The binding site on DnaA, the chromosomal replication initiator from Sphingopyxis, posed a problem of mixed chemistry. Its largely helical surface set leucines, alanines and aromatic rings beside arginines, a lysine and polar amides. An antibody Fv had to cover the nonpolar patches while leaving the charged and polar groups with partners or water.

Target sequence, possibly a single domain of the protein: MTASPLDPRQLARDADAPLAVVRFLFAAAEDDPTLVRLIRGGALDQETVKLRRAIILVSKLHAYASLPQIGRALNRDHSSIQRSLNEAIQMLVEDASFRALCRQIVQTCARFRSAA

Starting Fv: VH: EVQLQESGPSLVKPSQTLSLTCSVTGDSISYLHWSWIRKFPGNKLEYMGYIDDEGDAHYHPSLKSRISITRDTSKNQHYLQLSSVTTEDTATYYCANAAGDYWGEGTLVTVSA VL: DIVLTQSPATLSVTPGDSVSLSCRASQSINQYVHWYQQKSHESPRLLIKYAKVRESGIPSRFSGSGSGTDFTLSINSVETEDFGMYFCQQVLDQSPTFGGGTKLEIK

Predicted starting complex, target first:
């Protein structure tokens, strides 16, 4: 009845966001619709914030997405995206697990994935 | 590991269309963005454009009237066409991923009568 | 159009010297700059992303700094394998552009 939250193309259309950014979101969430909603929501726990920062960074680096485009995919205004991107860049310098997370998100998108 | 390889003619006559292929192995091109860059004699780099994950191309404004970037996902290839070439289009042409961490070996294309 | 101006055009040094390469943007680009190295007969190699983040596998003698319009690539104690061209690239928007390059050559 309702559109599935597991459909990246539908979310990209509904949010008016680039499909590439939404695919990074779904890769980071491991196609879990609860986690997709958590990331797009107001959650402030360390792990959700880390996922959000990684999605923002890889979207800028690998898709040349603008801050407003990323904001629409993540349900955030572009000033919030700018702050998160600045934090993500700092995490790339300081945190090996964050670097690995960013690489993993891109690798997941580069391979064909089975539908859940 | 991701590998990119450019192919196509090394010599093109003025006014013709330059056509190049980038073959990608290791990853699918369907879900990422892929760029074309060229290096002129004199060591200047020019970003030409990219094809996005939906197959839509985005071009440098100076080339927009003469450039076409397309793909064939079943062959895992993307393509550059540059029309109405002149000797000023003589360059080494590279394909790369959008992040810039994987590049092809490059192919020199000479435009000469 | 965002124009990146690299200086100097050529830098002649002896191995062991420490050097700084400049990239200036015609408008603020925050920290959205990448640096590439290109040696003779090779493809470009990504060194630094987002002004300051060293790419995996790049030696620690390379570092980047700057924000806004002024960016610097530093090489501490140049080694013989470091000679070649260096390019900055702005990545602010969907039309990334390169600077004119700096040639690092042996004195």
């Amino acid at each position: 009845m309702t559109a599935s939250p597991l459909d990246p193309r539908q979310l990209a259309r509904d949010a008016d966001a680039p499909l590439a950014v939404v695919r990074f979101l779904f890769a980071a969430a491991e196609d879990d619709p609860t986690l997709v909603r958590l990331i797009r929501g107001g959650a402030l726990d360390q792990e959700t914030v880390k996922l959000r920062r990684a999605i923002i960074l890889v979207s800028k680096l690998h898709a040349y997405a603008s801050l407003p485009q990323i904001g629409r995919a993540l349900n955030r205004d572009h000033s919030s995206i700018q702050r998160s991107l600045n934090e993500a860049i700092q995490m790339l310098v300081e945190d090996a697990s964050f670097r690995a997370l960013c690489r993993q998100i891109v690798q997941t998108c580069a391979r064909f994935r089975s539908a859940a | 590991e991701v590998q990119l390889q450019e192919s196509g003619p090394s010599l093109v006559k003025p006014s013709q269309t330059l056509s190049l292929t980038c073959s990608v192995t290791g990853d699918s091109i369907s879900y990422l963005h892929w760029s074309w860059i060229r290096k002129f004699p004199g060591n200047k780099l020019e970003y030409m454009g990219y094809i996005d994950d939906e197959g839509d191309a985005h071009y440098h404004p100076s080339l927009k009237s003469r450039i076409s970037i397309t793909r064939d996902t079943s062959k895992n290839q993307h393509y550059l066409q540059l029309s109405s070439v002149t000797t000023e289009d003589t360059a080494t042409y590279y394909c790369a991923n959008a992040a810039g961490d994987y590049w092809g070996e490059g192919t020199l294309v000479t435009v000469s009568a | 159009d965002i124009v990146l101006t690299q200086s100097p055009a050529t830098l002649s040094v002896t191995p062991g010297d420490s050097v700084s390469l400049s990239c200036r943007a015609s408008q603020s680009i925050n920290q959205y700059v990448h640096w590439y190295q290109q040696k003779s007969h090779e493809s470009p190699r990504l060194l630094i992303k987002y002004a300051k983040v060293r790419e995996s596998g790049i030696p620690s003698r390379f570092s980047g700094s700057g924000s806004g319009t002024d960016f610097t690539l530093s090489i501490n104690s140049v080694e013989t394998e470091d000679f070649g061209m260096y390019f900055c690239q702005q990545v602010l928007d969907q039309s990334p552009t390169f600077g004119g390059g700096t040639k690092l050559e042996i004195k």

All structures and binding outcomes here were computed, and none came from an experiment. The prefixes H: and L: mark the antibody's heavy and light chains, and unprefixed residues belong to the target. Numbering runs sequentially along each chain and follows no antibody scheme. Each mutant was made from, and compared with, the running best, initially the starting Fv.

## Mutant 1: L:K52Q

L:K52Q, in CDR-L2, was predicted to be neutral. The lysine had hydrogen-bonded to Gln90 and rested against Val93, whereas the shorter, uncharged glutamine lay against Ile89. H:His33 also lost its hydrogen bond to the Ala63 backbone. The lysine's contacts therefore seemed replaceable, but with no gain the starting Fv remained the running best.

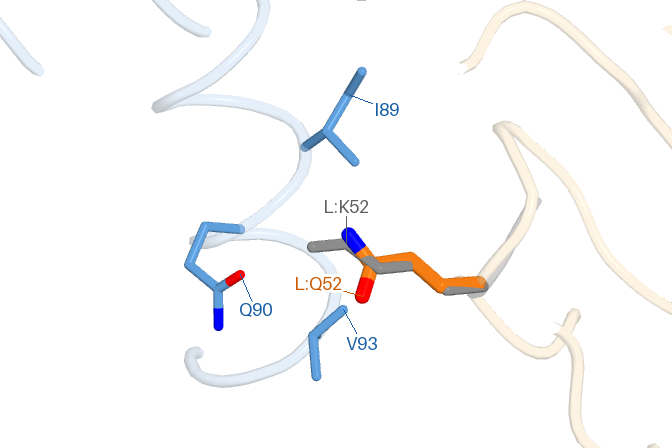
L:K52Q near Ile89, Gln90 and Val93, with the old side chain gray, the new one orange and target residues blue. Each close-up shows one of several predicted models, with close polar atoms joined by dashes; the text counts only contacts that most of the models share.

## Mutant 2: H:D27N

H:D27N, in CDR-H1, came out ahead in the prediction and became the running best. Both side chains lay against Ala110, and the framework residue H:Asn76 gained a contact with Phe112. Asparagine keeps nearly the shape of aspartate without its charge, so it may have been easier to shield from water beside these nonpolar residues.

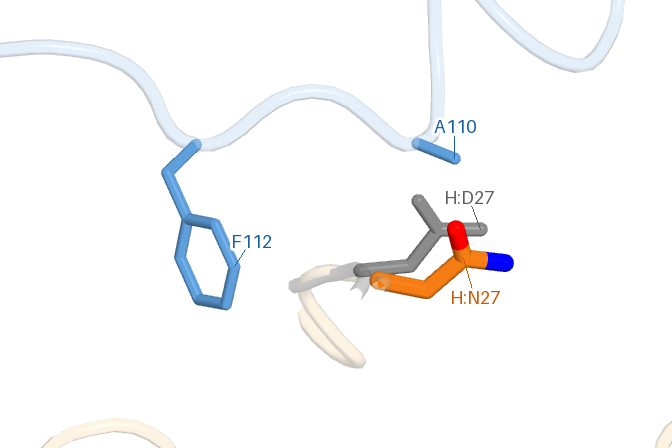
H:D27N beside Ala110 and Phe112.

## Mutant 3: H:E54D and H:A98Y

Together, H:E54D and H:A98Y were predicted to be strongly deleterious, and the mutant could not be placed reliably on the target. H:Glu54 in CDR-H2 had touched Leu19. H:Ala98 in CDR-H3 had nestled against His62 and Tyr64, hydrogen-bonding to the latter through its own backbone. A tyrosine could plausibly have overfilled that space, although the shortened acid might also have contributed.

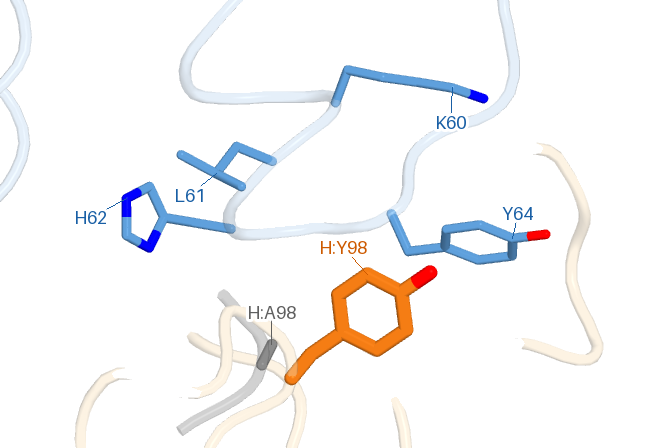
H:A98Y with Lys60, Leu61, His62 and Tyr64.

## Mutant 4: H:S28N and H:Y31R

The CDR-H1 pair H:S28N and H:Y31R was neutral in the prediction and was not kept. H:Asn28 preserved the serine's Phe112 contact and its backbone-to-backbone hydrogen bond with Ala110. H:Tyr31 had lain against Arg23, Cys109 and Arg113, and its replacement brought a positive charge close to both arginines. New hydrogen bonds, from H:Arg31 to the Cys109 backbone and from the H:Ser30 backbone to Arg23, may have offset the repulsion.

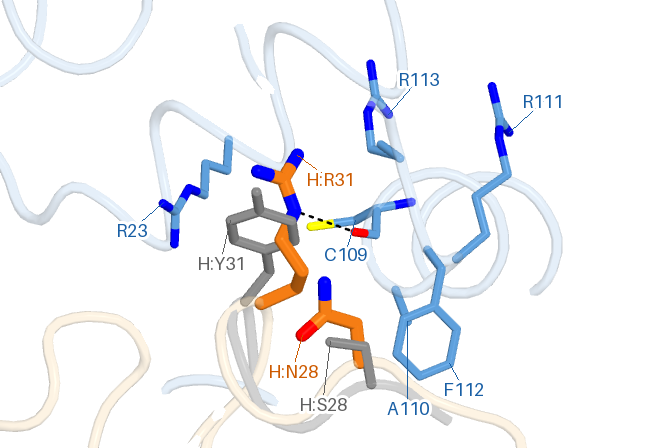
H:Y31R and H:S28N with Arg23 and the stretch from Cys109 to Arg113.

## Mutant 5: H:H33F

The prediction rated H:H33F as beneficial, making it the new running best. In the preceding design, this CDR-H1 histidine had rested on Ala20 and Ala63 without a hydrogen bond to the target. Phenylalanine covered the same alanines, and its nonpolar ring probably suited their methyl groups better. Elsewhere, L:His34 gained a contact with Leu61, while L:Gln31 left Ile89 and the L:Val91 backbone lost its hydrogen bond to Lys60.

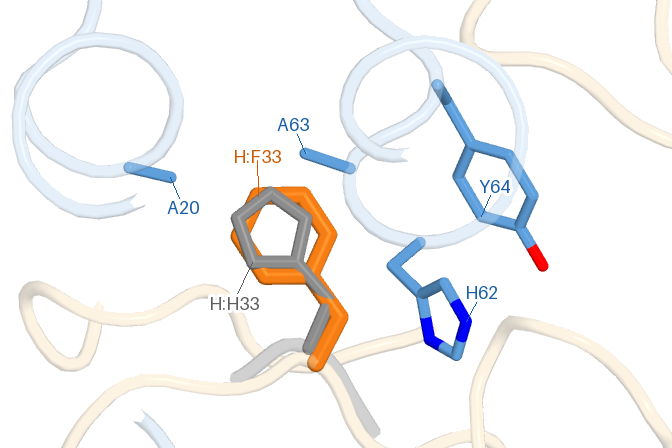
H:H33F with Ala20, His62, Ala63 and Tyr64.

## Mutant 6: L:P96Y

With L:P96Y, the design fell far behind in the prediction, and no trustworthy complex emerged. The CDR-L3 proline had sat against Tyr64. A tyrosine is much larger and does not restrain the backbone as proline does, so crowding or a change of loop shape could have been responsible.

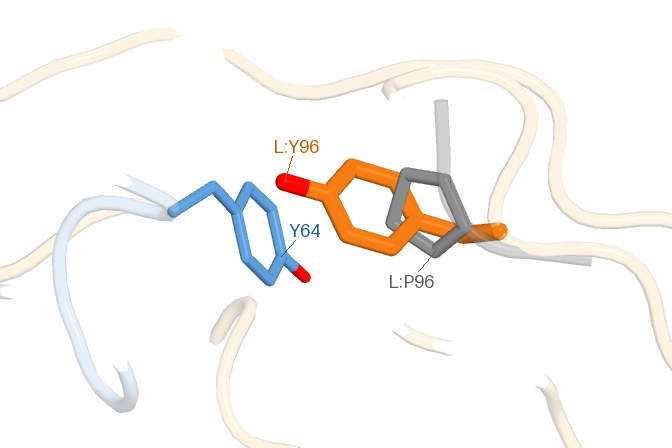
L:P96Y beside Tyr64, with the mutant laid onto the earlier design's pose.

## Mutant 7: H:A98F

H:A98F was predicted to be strongly deleterious. The phenylalanine reached His62 and Ala63 but gave up the alanine's contact and backbone hydrogen bond with Tyr64. H:Tyr47 and H:Tyr50 lost hold of Tyr64 too. The ring appeared to disrupt the whole pocket around that target residue, suggesting that bulk at this position could also explain mutant 3.

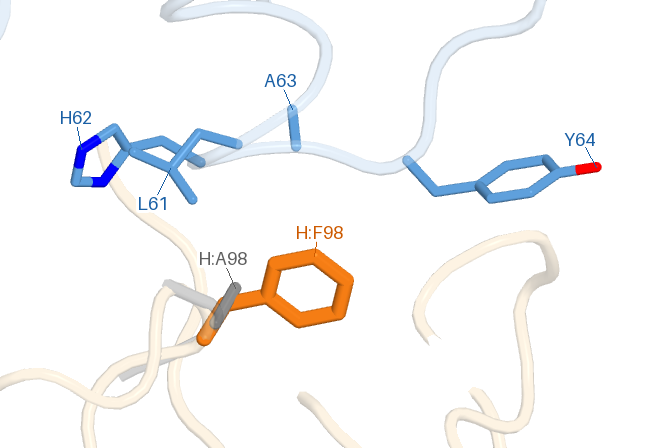
H:A98F with Leu61, His62, Ala63 and Tyr64.

## Mutant 8: L:V53L and L:D93E

Combining L:V53L with L:D93E put the mutant far behind in the prediction and left its binding mode uncertain. L:Val53 in CDR-L2 had met Leu92, while L:Asp93 in CDR-L3 had only grazed Lys60 and Tyr64. Each change added just one carbon and preserved the residue's chemical class. The earlier contacts did not explain so large a loss, and neither change could be singled out.

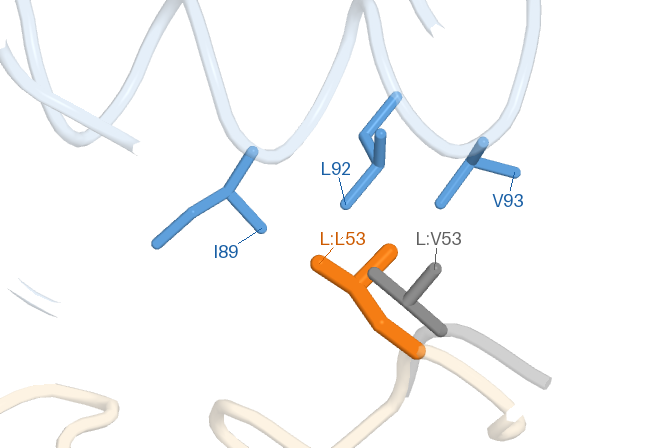
L:V53L near Ile89, Leu92 and Val93.

## Mutant 9: H:F33I

H:F33I came out behind in the prediction. Isoleucine kept the phenylalanine's contact with Ala63 and reached Tyr64 but no longer covered Ala20. Despite some gains elsewhere, neighbouring H:Tyr31 and H:Leu32 lost Cys109 and Val106, respectively. Hydrophobicity alone seemed insufficient here, and a flat ring probably spanned the two alanines better than a branched chain.

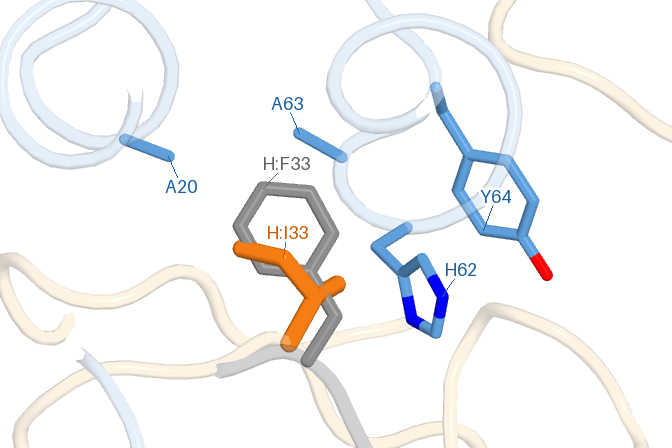
H:F33I with Ala20, His62, Ala63 and Tyr64.

## Mutant 10: H:L32S

The predicted effect of H:L32S was strongly deleterious, with no dependable placement of the Fv. This CDR-H1 leucine had fitted against a nonpolar patch formed by Phe24, Val106 and Ala110. A small, polar serine would probably have left that patch poorly filled, removing a hydrophobic anchor.

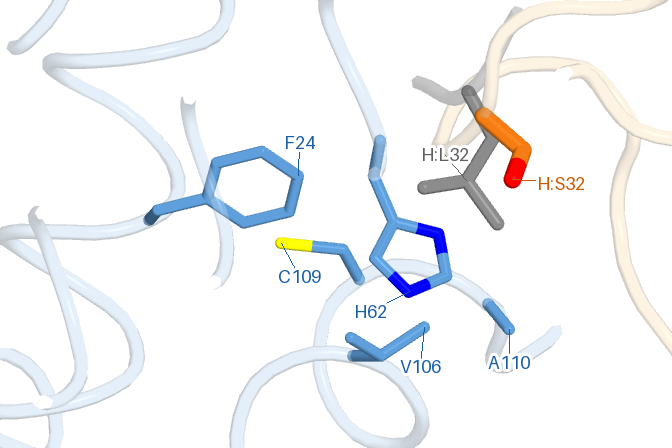
H:L32S laid onto the earlier design's pose, with Phe24, His62, Val106, Cys109 and Ala110.

## Mutant 11: H:N27D and L:D93N

H:N27D with L:D93N was deleterious in the prediction. The restored heavy-chain aspartate still touched Ala110, while L:Asn93 brushed Tyr64 but lost the aspartate's faint contact with Lys60. Mutant 2 had already favored asparagine at H:27, so the reversal was a likely contributor. Removing a negative charge near Lys60 could have added to the cost.

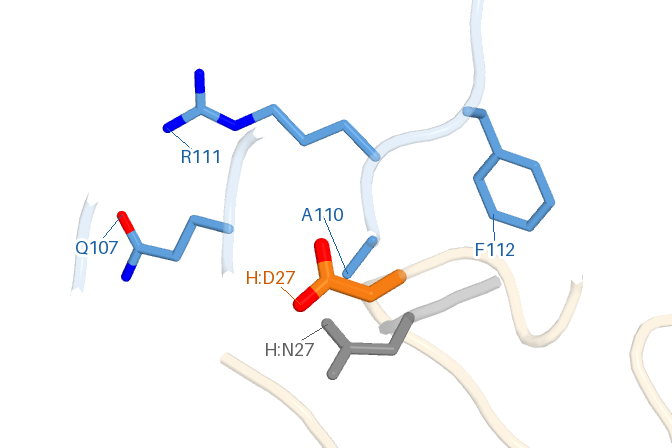
H:N27D with Gln107, Ala110, Arg111 and Phe112.

## Mutant 12: H:L32Q and H:Y50K

The mutant carrying H:L32Q and H:Y50K finished far behind in the prediction, and its position on the target was unresolved. Glutamine put a polar amide where leucine had met Phe24, Val106 and Ala110. In CDR-H2, lysine replaced a ring that had leaned on Tyr64. The result agreed with a need for nonpolar bulk at H:32, as in mutant 10, but the lysine's share remained unknown.

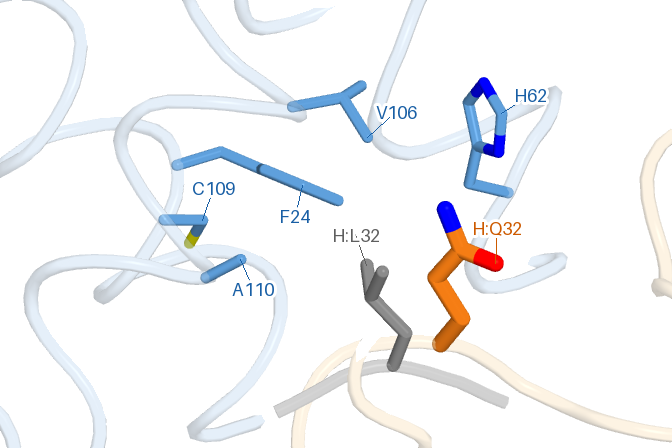
H:L32Q with Phe24, His62, Val106, Cys109 and Ala110.

## Mutant 13: H:Y31R

On its own, H:Y31R was predicted to be deleterious. Arginine kept the tyrosine's contacts with Arg23 and Cys109 and again placed like charge near Arg23 and Arg113, this time without the hydrogen bonds gained in mutant 4. Uncompensated repulsion was a plausible cause. The earlier neutral result could not be credited to H:S28N, because the two mutants also differed at H:33.

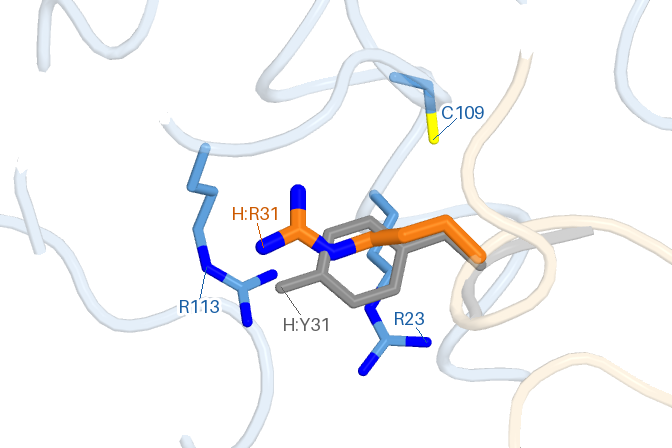
H:Y31R with Arg23, Cys109 and Arg113.

## Mutant 14: H:D53L

H:D53L left the design far behind in the prediction. The CDR-H2 aspartate had formed a salt bridge with Arg23 and a hydrogen bond to the Ala20 backbone. Leucine, though similar in shape, could make neither and merely touched Ala20. H:Asn27 and H:Ser28 also lost their contacts with Ala110 and Phe112, suggesting that the carboxylate had helped seat the neighbouring loop.

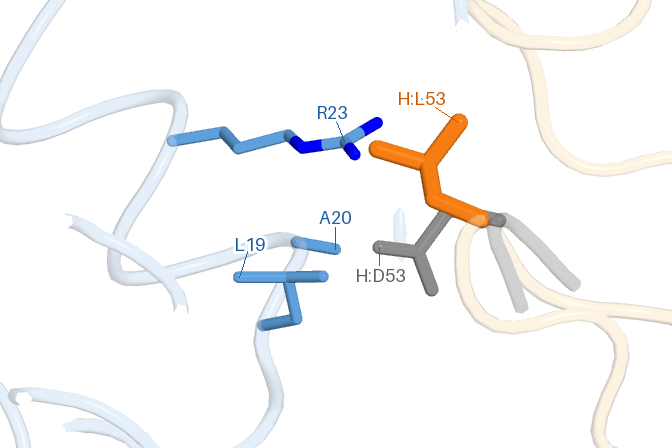
H:D53L with Leu19, Ala20 and Arg23.

## Mutant 15: L:V91I and L:L92H

The CDR-L3 changes L:V91I and L:L92H were jointly predicted to be beneficial, and both entered the running best. Valine had only skimmed Lys60, whereas isoleucine fitted against Lys60, Leu61 and Tyr64 and hydrogen-bonded to Lys60 through its backbone. L:His92 retained the leucine's backbone hydrogen bond to Lys60.

New hydrogen bonds also linked L:Asn30 to Gln82 and L:Tyr50 to the Leu57 backbone. Better filling by isoleucine was a reasonable explanation, but neither change was tested alone.

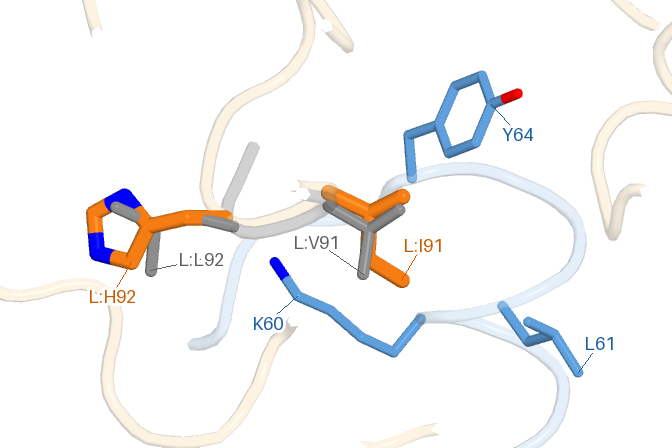
L:V91I and L:L92H with Lys60, Leu61 and Tyr64.

## Mutant 16: L:N30D

L:N30D, in CDR-L1, proved neutral in the prediction and was not carried forward. The asparagine's hydrogen bond to Gln82 gave way to a glancing contact from aspartate. That bond apparently contributed little, perhaps because water could satisfy the same groups.

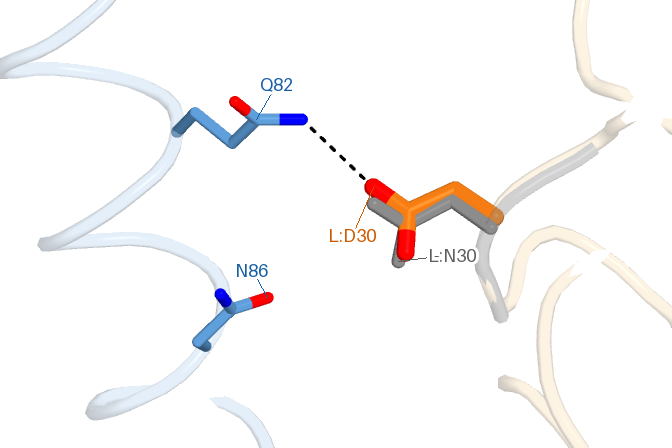
L:N30D near Gln82 and Asn86.

## Mutant 17: H:G26Q

H:G26Q came out level with the running best in the prediction and was not adopted. Glycine and glutamine alike made only marginal contact with Phe112. This CDR-H1 position seemed to have room for a side chain, but the glutamine found no new partner.

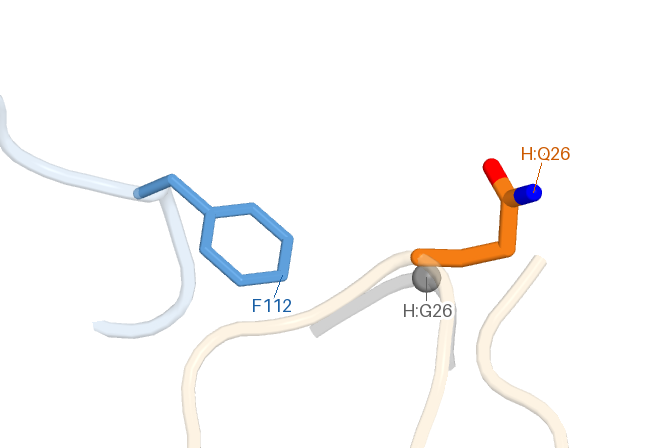
H:G26Q beside Phe112.

## What the predictions favor

The best design overall was mutant 15, which carried H:D27N, H:H33F, L:V91I and L:L92H. It came out far ahead of the starting Fv in the prediction, with a confidently modelled interface.

Final Fv: VH: EVQLQESGPSLVKPSQTLSLTCSVTGNSISYLFWSWIRKFPGNKLEYMGYIDDEGDAHYHPSLKSRISITRDTSKNQHYLQLSSVTTEDTATYYCANAAGDYWGEGTLVTVSA VL: DIVLTQSPATLSVTPGDSVSLSCRASQSINQYVHWYQQKSHESPRLLIKYAKVRESGIPSRFSGSGSGTDFTLSINSVETEDFGMYFCQQIHDQSPTFGGGTKLEIK

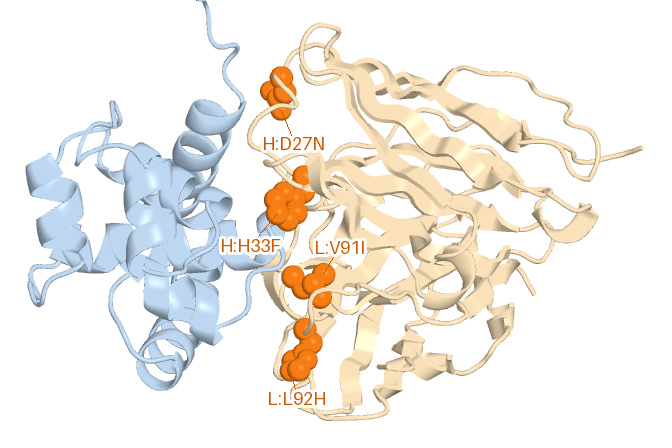
The whole final complex, with the target pale blue, the binder pale orange and side chains that differ from the start shown as orange spheres.

On the heavy chain, the predictions favored leucine at H:32 against Phe24, Val106 and Ala110, and a nonpolar aromatic ring at H:33 over Ala20 and Ala63. Charge had to suit its surroundings: aspartate at H:53 paired with Arg23, tyrosine did better than arginine alone at H:31, and asparagine was preferred to aspartate at H:27.

Around Tyr64, the predictions favored compact residues, alanine at H:98 and proline at L:96, alongside H:Tyr47 and H:Tyr50. Isoleucine at L:91 and histidine at L:92 were favored as a pair, with both backbones hydrogen-bonded to Lys60. L:Tyr50 made extensive contact around Leu57, Lys60, Leu61 and Ile89 but was never varied, while H:26, L:30 and L:52 tolerated the changes tried.

The changes to avoid, by these predictions, were large rings at H:98 or L:96, polar residues at H:32, loss of the acid at H:53, uncompensated positive charge near Arg23 and Arg113, and lengthening L:53 and L:93 together.